# Mutating a nanobody against LolD 2

The target is the bacterial lipoprotein-releasing system ATP-binding protein LolD 2.

Target sequence: MTLPLVEARSLSKSFGEGELASQVLKRLSFDINAGERVALVGPSGSGKSTLLAVLGTLLGATSGDLRILGQPMIGLPEAELARFRNRNLGFVFQFHHLLPDFTALENVLFPAAAGKGRETRLMRERARALLVRVGLEDRVDYGARKLSGGQKQRVALARALINRPALVLADEPTGNLDSGPAEQVMNLLGEINAEDGTTFLISTHDAAVAARCTRRMELLDGRLVGQDPAD

Starting nanobody, numbered sequentially along the chain: QVQLVESGGGSVQAGGSLRLSCAASGVTFSSFIMGWFRQAPGKQREFVAAIFPYSLITYYADSVKGRFTITRDNAKNTMYLQMDSLKPEDTAVYYCNAILELPGGEDESYWGQGTQVTVSS

This is the structural model for those sequences.
């Protein structure tokens, strides 16, 4: 039996201390298997972004157990978490978070490991190929300011993929896009999943986006209130 | 009106450390991408580090990875750059940058006046 890509057991997150603490995630238990496209659905304030941040190792869990790629995450020093995050996790946010004074190519390269000579050239070639793959071959050297919102989000998707992550965490990845550009981004996510086997966990409030995923997990008031079985 | 003020620059010998600060007024940092850039005499301004809002993901130029650490303190409306193991090549004017993303894909970029860092061999 293959181990899940993500194993969470009684995972909790609180903010604040003592009697003023606010528990945002309340003993969550779930698996995510490699190759899935999982929709994380729920109303605003349900804890979706907090859960993605904890799974992304951007926030520490308050209690419980979390394993990603079989490796325990809770209690690791920040230097180890940063290395793990850089190598194994990709991120797509509702706002693209591109550096506007940089080209599309430069934005894609920011997460890439430092290299010299041949390694640097190969990484630039990969970044260019990813930009072609997301339909931006004519925009590789464009400053990010010149890109439309949909094009910027496709650059952000390419950036998330530069290090060949096992898991991409997407927080409302089309929430700031009109329906046409949103459809294009979701098509690309599906293609990357099908072609590369990249696992996606996608937070969304949009039923059309959730319908594009292979299964869903529903979060309400910090609790999982429903989930389809993992594959 | 957004204003960014850098501080903490100065002179140090190679191998030393400095901590730069960027204080903001007229804005709340929490929603901004914050960054550091530098410009040596006769060279183009180059990226040093960025830290993103909410997620706090950081990016670094290859030349400073492992030596510099960017952090932010939203309660003090201040961003920091801890610079360790400084080299003469790090000599430059360091600029604070703040970027506000707007709906529809536009953004606004703000710059500080710069603070000088000089690293002697």
């Amino acid at each position: 039996m293959t181990l899940p890509l993500v194993e969470a057991r009684s995972l909790s997150k609180s903010f604040g201390e003592g009697e003023l603490a606010s528990q945002v995630l309340k003993r969550l238990s779930f698996d995510i298997n490699a190759g899935e496209r999982v929709a994380l659905v729920g109303p605003s304030g349900s804890g979706k972004s907090t859960l993605l941040a904890v799974l992304g190792t951007l926030l520490g869990a308050t209690s419980g157990d979390l394993r990603i790629l079989g490796q325990p995450m809770i209690g690791l020093p920040e230097a180890e978490l940063a290395r793990f995050r850089n190598r194994n996790l990709g991120f797509v946010f509702q706002f693209h978070h591109l550096l506007p004074d940089f080209t599309a190519l430069e934005n894609v390269l920011f997460p890439a490991a430092a290299g010299k000579g041949r390694e640097t050239r190969l990484m630039r070639e990969r970044a260019r190929a990813l930009l072609v793959r997301v339909g931006l071959e004519d925009r590789v050297d464009y400053g990010a300011r010149k890109l439309s919102g949909g094009q910027k989000q496709r650059v952000a998707l390419a950036r998330a993929l530069i290090n060949r992550p096992a898991l991409v965490l997407a927080d409302e990845p089309t929430g700031n896009l009109d329906s046409g550009p949103a459809e294009q981004v979701m098509n690309l996510l599906g293609e990357i999943n099908a072609e590369d086997g990249t696992t996606f966990l996608i937070s969304t409030h949009d039923a059309a986006v959730a319908a594009r995923c292979t299964r869903r997990m529903e979060l309400l008031d910090g609790r999982l209130v429903g989930q389809d079985p993992a594959d | 009106q957004v204003q960014l003020v850098e501080s903490g620059g100065g002179s140090v010998q190679a191998g030393g450390s400095l901590r730069l600060s960027c204080a903001a007024s007229g804005v709340t940092f929490s929603s901004f991408i914050m960054g550091w850039f530098r410009q040596a005499p006769g060279k183009q301004r180059e990226f040093v580090a960025a830290i993103f809002p909410y997620s706090l993901i950081t990016y670094y130029a290859d030349s400073v990875k492992g030596r510099f650490t960017i952090t932010r303190d939203n309660a003090k409306n201040t961003m920091y750059l801890q610079m360790d193991s400084l080299k003469p090549e790090d000599t430059a004017v360091y600029y604070c940058n703040a970027i506000l993303e707007l709906p529809g894909g536009e953004d606004e970029s703000y710059w500080g006046q710069g603070t000088q860092v000089t690293v002697s061999s």

All structures and binding outcomes here are computed predictions, not measurements.

Step 1. The starting nanobody, our first reference, receives I57L, Y59H and S109G. In CDR2, Ile57 rests against target Leu58, Phe91 and Phe93, and Tyr59 against target Phe110, Pro111 and Arg159. Ser109 in CDR3 grazes target Asp101 and Arg145. In our computational screen, the trio is predicted to weaken binding greatly. No reliable pose emerges, so we cannot tell which mutation is responsible. The reference stays.

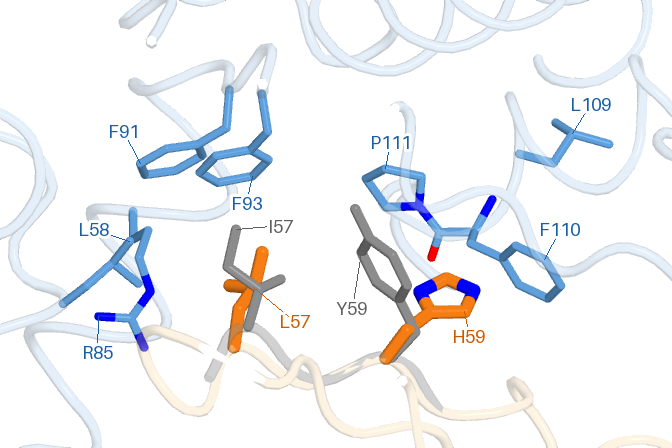
I57L and Y59H overlaid on the reference pose near target Phe91, Phe93 and Phe110, with old side chains gray, new ones orange and target residues blue. Dashes in these pictures mark polar contacts in a single prediction; the text counts only contacts that most of the models share.

Step 2. L56P replaces a CDR2 leucine that has no lasting contact with the target. With the reference as the baseline, it lowers predicted affinity, and the variant cannot be placed with confidence. Lost contacts do not explain this. Proline restricts the backbone, which may not suit this version of the loop. We keep Leu56.

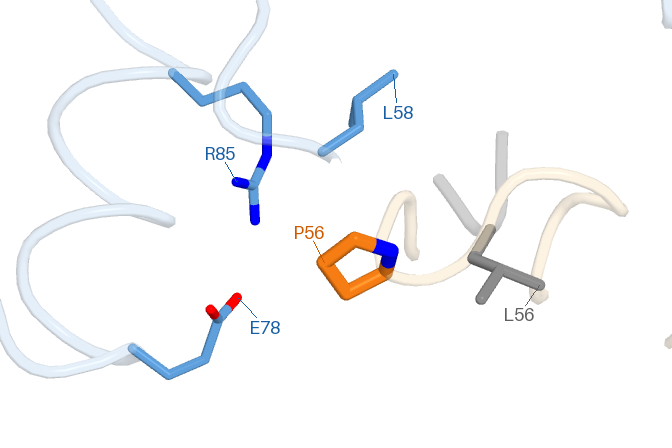
L56P with target Leu58, Glu78 and Arg85.

Step 3. S55W, Y59M and E101Q come together. Ser55 touches target Phe93, and Tyr59 lies against target Phe110, Pro111 and Arg159. Glu101 in CDR3 leans on target His96 and His97, hydrogen-bonding to His96 and the His97 backbone. Of the two designs, the reference is by far the better predicted binder, and it stays. The variant has no dependable pose. Added bulk at 55, a lost ring at 59 or a lost charge at 101 could each be the cause.

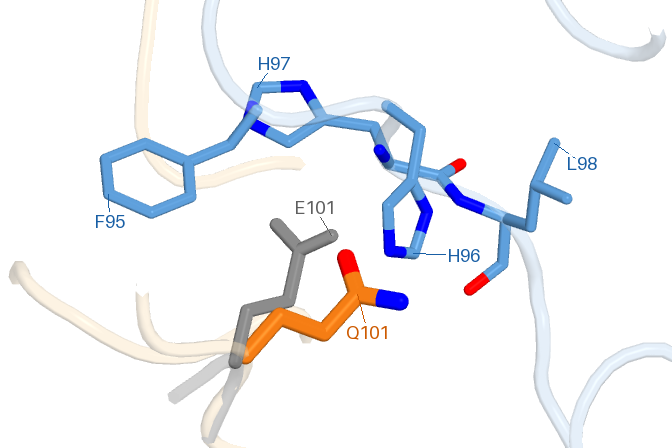
E101Q overlaid on the reference pose beside target Phe95, His96 and His97.

Step 4. The mutations are S55T, G104S and S109T. Ser55 touches target Phe93, while in CDR3 Gly104 brushes target Asn176 and Ser109 brushes target Asp101 and Arg145. Predicted target engagement improves, and this variant becomes the reference. Thr55 now reaches target Leu58 as well as Phe93, Thr109 hydrogen-bonds to Arg145, and Ser104 makes no stable contact. Binder Pro103 gains target Phe95, while binder Ile33 loses target His97. Threonine adds a methyl group while keeping the hydroxyl, which plausibly helps, but no single mutation can claim the gain.

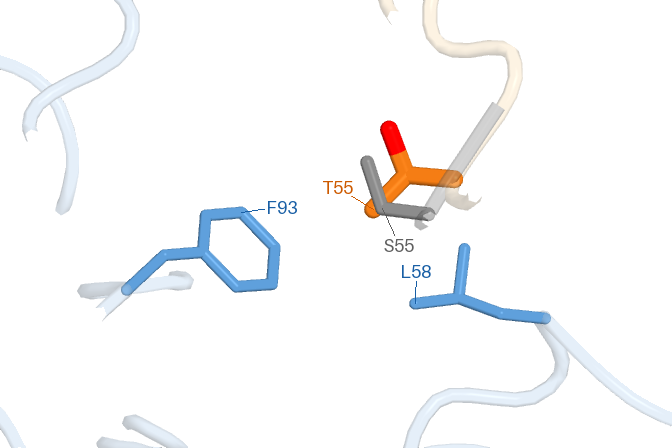
S55T beside target Leu58 and Phe93.

Step 5. T55I alters the threonine that sits against target Leu58 and Phe93. The screen predicts weaker binding, so Thr55 stays. Ile55 touches the same residues, but binder Pro103 loses target Phe95. The larger side chain may nudge the nanobody out of position, or the hydroxyl may matter. Making a residue greasier does not automatically help, even beside a hydrophobic patch.

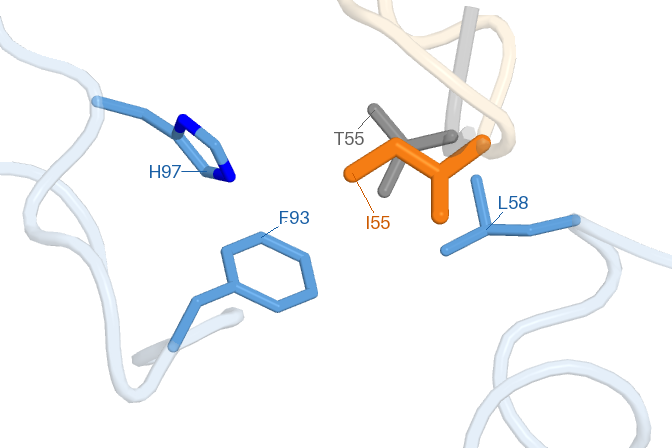
T55I among target Leu58, Phe93 and His97.

Step 6. Y59H is now tried alone, at a tyrosine that contacts target Phe110 and Pro111. Relative to the reference, it raises predicted affinity sharply and is carried forward. His59 sits against target Phe102 and Phe110. Binder Ile33 gains target His97 and Leu99, and binder Phe52 gains target Phe110, while framework residues Phe37 and Phe47 lose contacts. The smaller ring seems to let the nanobody settle differently. In hindsight, Y59H alone is unlikely to explain step 1.

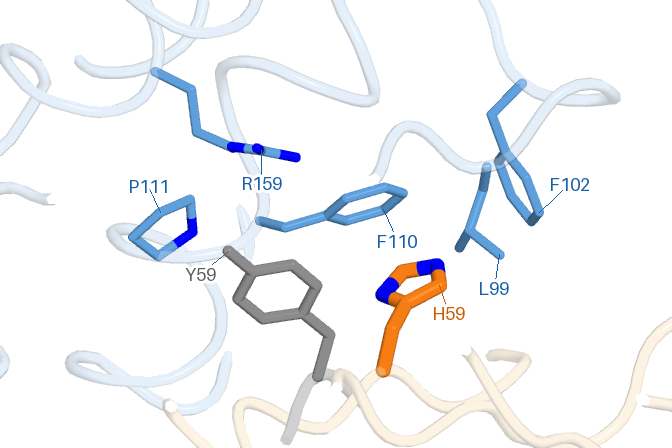
Y59H near target Phe102, Phe110 and Pro111.

Step 7. E101W replaces the glutamate that lies against target Phe95 and His96, hydrogen-bonding to His96 and to the backbone of both His96 and His97. Between variant and reference, the prediction strongly prefers the reference, which we keep. The variant finds no convincing pose. A carboxylate accepts hydrogen bonds well, and a bulky indole probably cannot take over that role in this target loop.

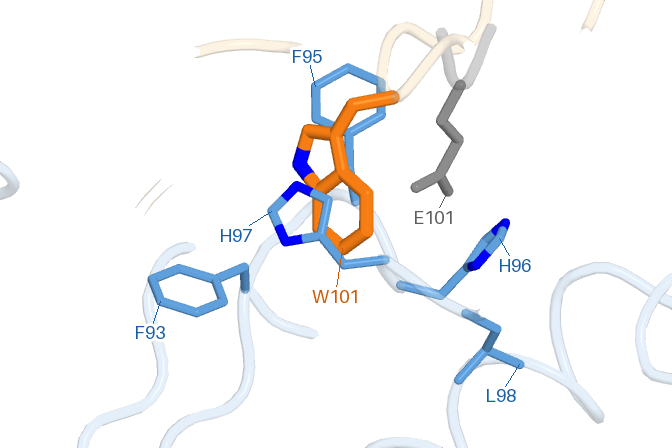
E101W overlaid on the reference pose beside target Phe95, His96 and His97.

Step 8. This step combines L56P, H59Y and E106G. His59 touches target Phe102 and Phe110, whereas neither Leu56 nor Glu106 in CDR3 holds a steady contact. Modelled engagement falls steeply, with no trustworthy pose, and the reference stands. Undoing step 6 may contribute, as may stiffening one loop with proline and loosening another with glycine, but these effects cannot be separated.

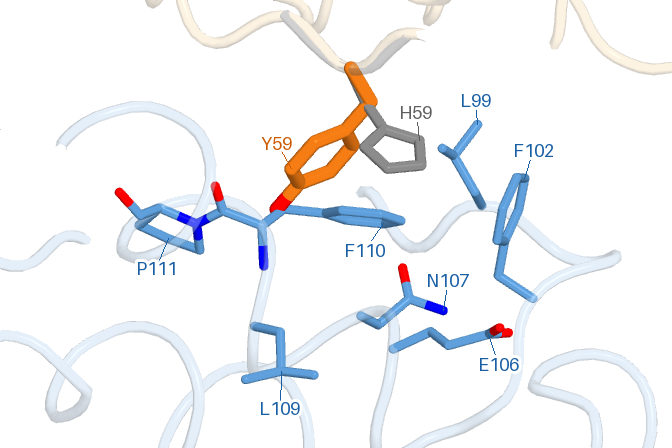
H59Y overlaid on the reference pose near target Phe102, Phe110 and Pro111.

Step 9. F52L changes a CDR2 phenylalanine that spans target His97, Leu99 and Phe110. Our screen predicts much weaker binding, and Phe52 is retained. Leu52 reaches only Leu99. With His59 and Leu56 in place, the smaller side chain apparently cannot cover the surface that the ring does.

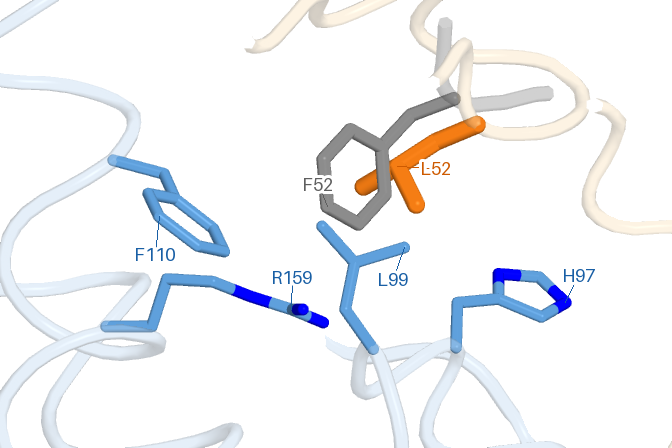
F52L among target His97, Leu99 and Phe110.

Step 10. Next come S31R, F52Y and L102A. Ser31 in CDR1 skims target His97, Phe52 contacts target His97, Leu99 and Phe110, and Leu102 in CDR3 skims target Phe95. Against the reference, the set lowers predicted affinity substantially and is dropped. No pose is well supported. The tyrosine hydroxyl might fit poorly among nonpolar neighbors, but either other mutation could be responsible.

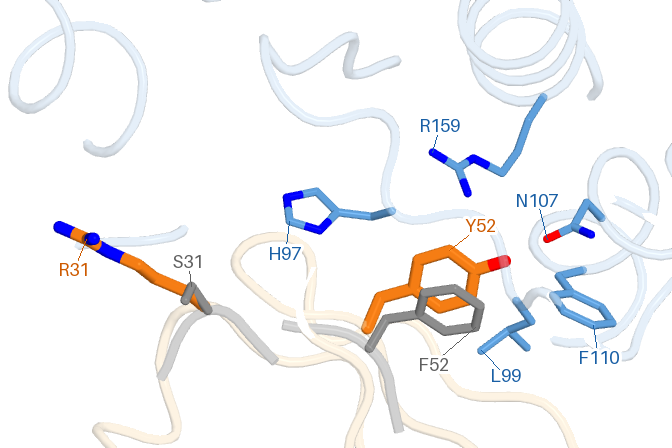
F52Y and S31R with target His97, Leu99 and Phe110.

Step 11. F52L, L56P and H59Y are combined in CDR2. Phe52 contacts target His97, Leu99 and Phe110, Leu56 has no regular partner, and His59 contacts target Phe102 and Phe110. Of the two designs, the variant is the better predicted binder, and it becomes the reference. The nanobody shifts on the target: Leu52 now meets His97, Pro56 meets Leu58, and Tyr59 meets Phe110 and Pro111. Binder Phe47 regains target Leu99 and Phe110, and Thr55 trades target Phe91 for Leu58, while binder Tyr54 loses target Phe93 and His97. Each of these mutations appeared earlier in a losing variant. They probably suit one another in the shifted pose, a reminder that a mutation's value depends on its neighbors.

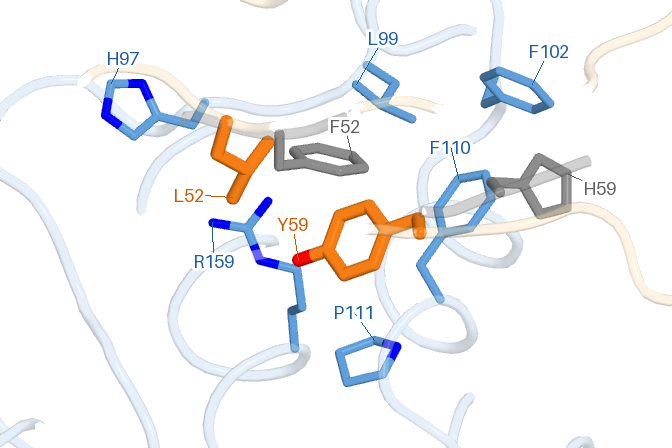
H59Y and F52L near target His97, Leu99, Phe110 and Pro111.

Step 12. P56Y replaces the proline resting on target Leu58. Predicted engagement is greatly reduced, so Pro56 stays. Tyr56 finds no lasting partner. Binder Ile57 loses target Leu58 and Phe91, and Tyr59 loses target Pro111, although Glu101 gains packing against target His96. The spread of these losses suggests that, in this pose, proline helps shape CDR2 for its neighbors.

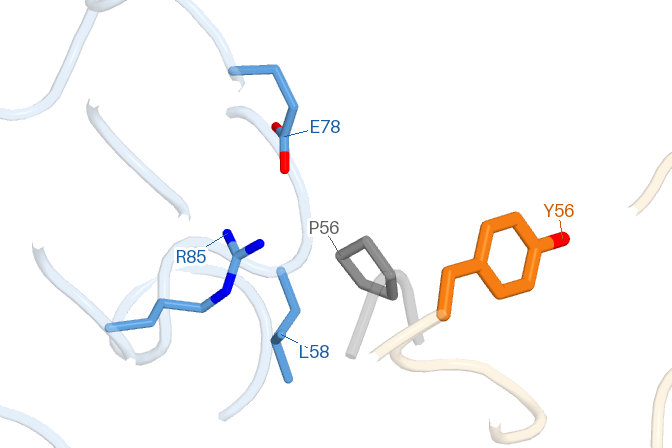
P56Y with target Leu58, Glu78 and Arg85.

Step 13. Y59D changes the tyrosine lying against target Phe110 and Pro111. The screen predicts a large loss of binding and gives no reliable pose, so the reference holds. Tyrosine and histidine both offer a flat ring to this nonpolar patch. Aspartate offers a short, charged side chain that is probably costly to bury there.

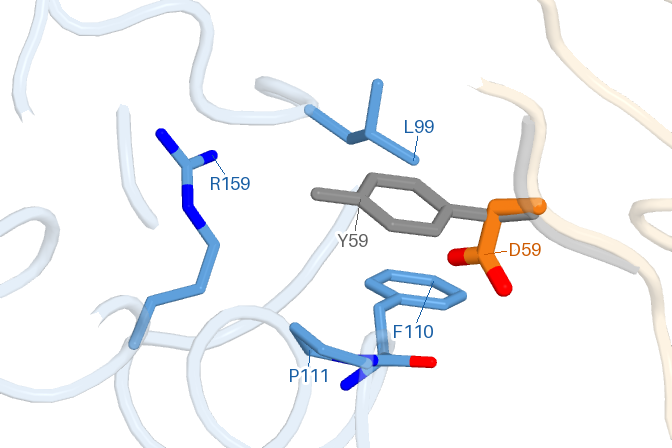
Y59D overlaid on the reference pose near target Phe110, Pro111 and Arg159.

Step 14. The mutations are L52Y, E101H and D107E. Leu52 touches target His97. Glu101 contacts target Phe95 and His97 and hydrogen-bonds to His96 and His97. Asp107 in CDR3 rests on target Pro100 and forms a salt bridge with Arg145. Compared with the reference, the set lowers predicted affinity steeply and is discarded. The pose is uncertain. Losing the carboxylate at 101 is a plausible cause, though the larger residues at 52 and 107 may also interfere.

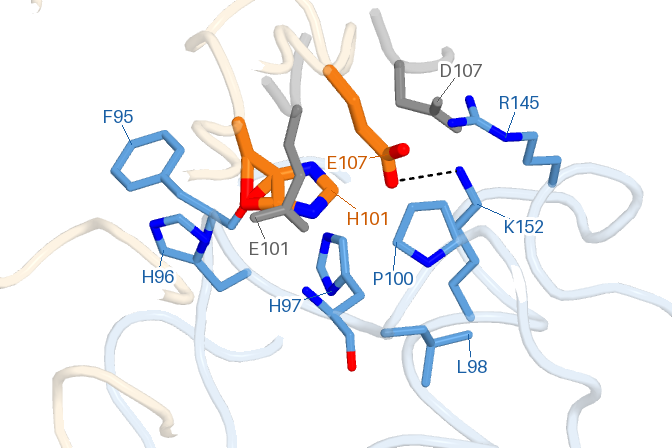
E101H and D107E near target His96, His97, Pro100 and Arg145.

Step 15. L52D alters the leucine in contact with target His97. Of the pair, the reference is much the better predicted binder, and it remains. The variant cannot be docked convincingly. Aspartate is close to leucine in size, so the likely problem is putting a charge at a position that lies near target Leu99 and otherwise provides nonpolar packing.

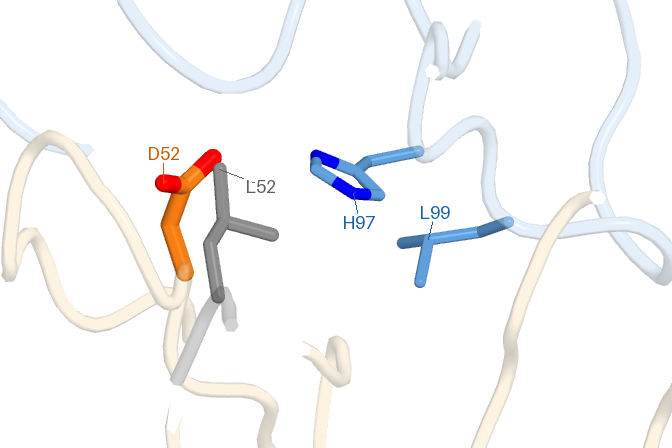
L52D beside target His97 and Leu99.

Step 16. I33F, E101S and D107G come together. Ile33 in CDR1 touches target His97 and Leu99, Glu101 hydrogen-bonds to target His96 and His97, and Asp107 contacts target Pro100 and pairs with Arg145. Computed engagement drops heavily, without a credible pose, and the reference is unchanged. Removing both carboxylates probably strips CDR3 of polar anchors, and Phe33 may crowd the interface, but none is tested alone.

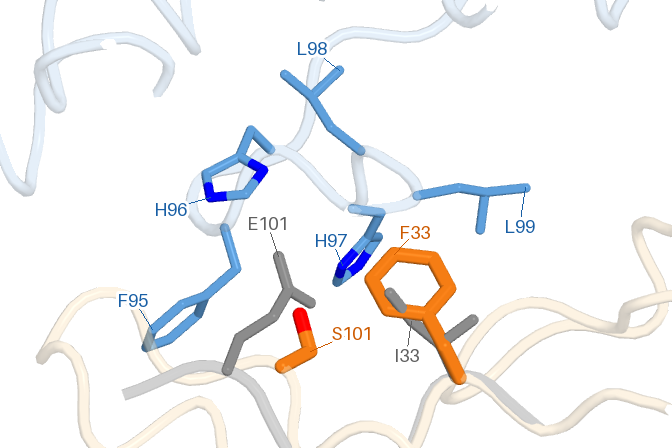
E101S and I33F overlaid on the reference pose near target His96, His97 and Leu99.

Step 17. P53H replaces a CDR2 proline that sits against target His97. In our screen it is predicted to weaken binding greatly, and we keep Pro53. The variant has no settled pose. Histidine may be too large for the space, or the loop may need proline's rigidity.

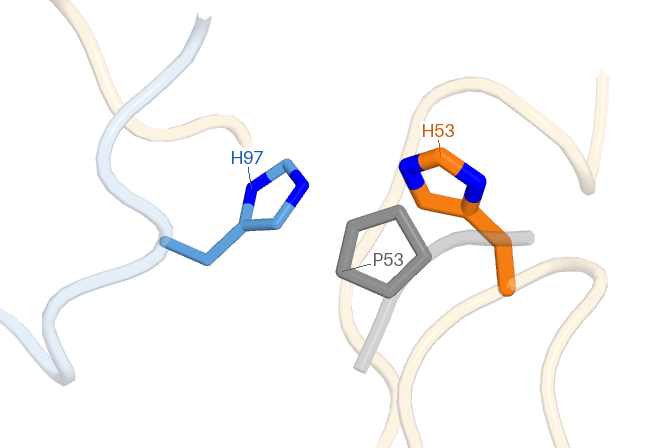
P53H overlaid on the reference pose beside target His97.

The best design overall comes from step 11 and carries F52L, S55T, L56P, G104S and S109T. It is predicted to bind far better than the start, with a confidently modelled interface.

Final sequence: QVQLVESGGGSVQAGGSLRLSCAASGVTFSSFIMGWFRQAPGKQREFVAAILPYTPITYYADSVKGRFTITRDNAKNTMYLQMDSLKPEDTAVYYCNAILELPSGEDETYWGQGTQVTVSS

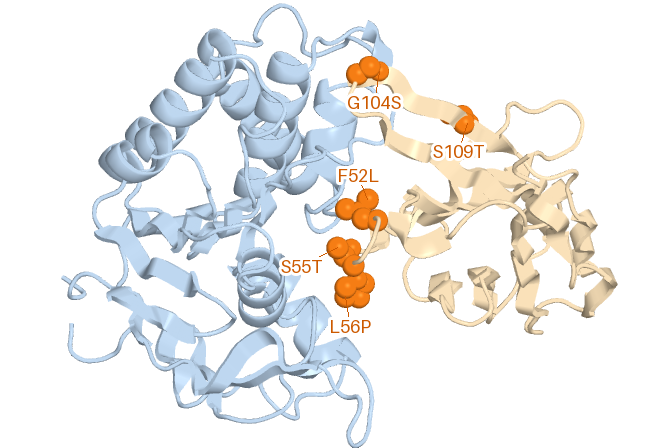
The final complex, with the target pale blue, the nanobody pale orange and side chains that differ from the start as orange spheres.

What does this target want from a binder? The predictions favor close nonpolar packing, mostly from CDR2. Binder Thr55, Pro56 and Ile57 cover the patch formed by target Leu58, Phe91 and Phe93, with threonine preferred to isoleucine at 55. Binder Ile33, Ala50, Leu52 and Pro53 gather around target His97 and Leu99, and framework Phe47 lies against target Leu99, Phe102 and Phe110. Position 59 favors a ring facing target Phe110, and its choice appears tied to its neighbors: His59 does well with Phe52 and Leu56, and Tyr59 does better still with Leu52 and Pro56.

From CDR3, the predictions favor polar anchors. Glu101 hydrogen-bonds to target His96 and His97, and every variant replacing it fares far worse, though only tryptophan is tried alone. Asp107 and Thr109 engage target Arg145, the Gly105 backbone bonds to target Lys152, and Ile99 and Pro103 add packing against target Pro100 and Phe95, respectively.

The predictions argue against aspartate at 52 or 59, against bulky replacements at 53, 55 or 101, and against swapping Pro56 for tyrosine once the loop is arranged around it. They also favor judging CDR2 mutations in combination, since a change that loses in one setting can be part of a gain in another.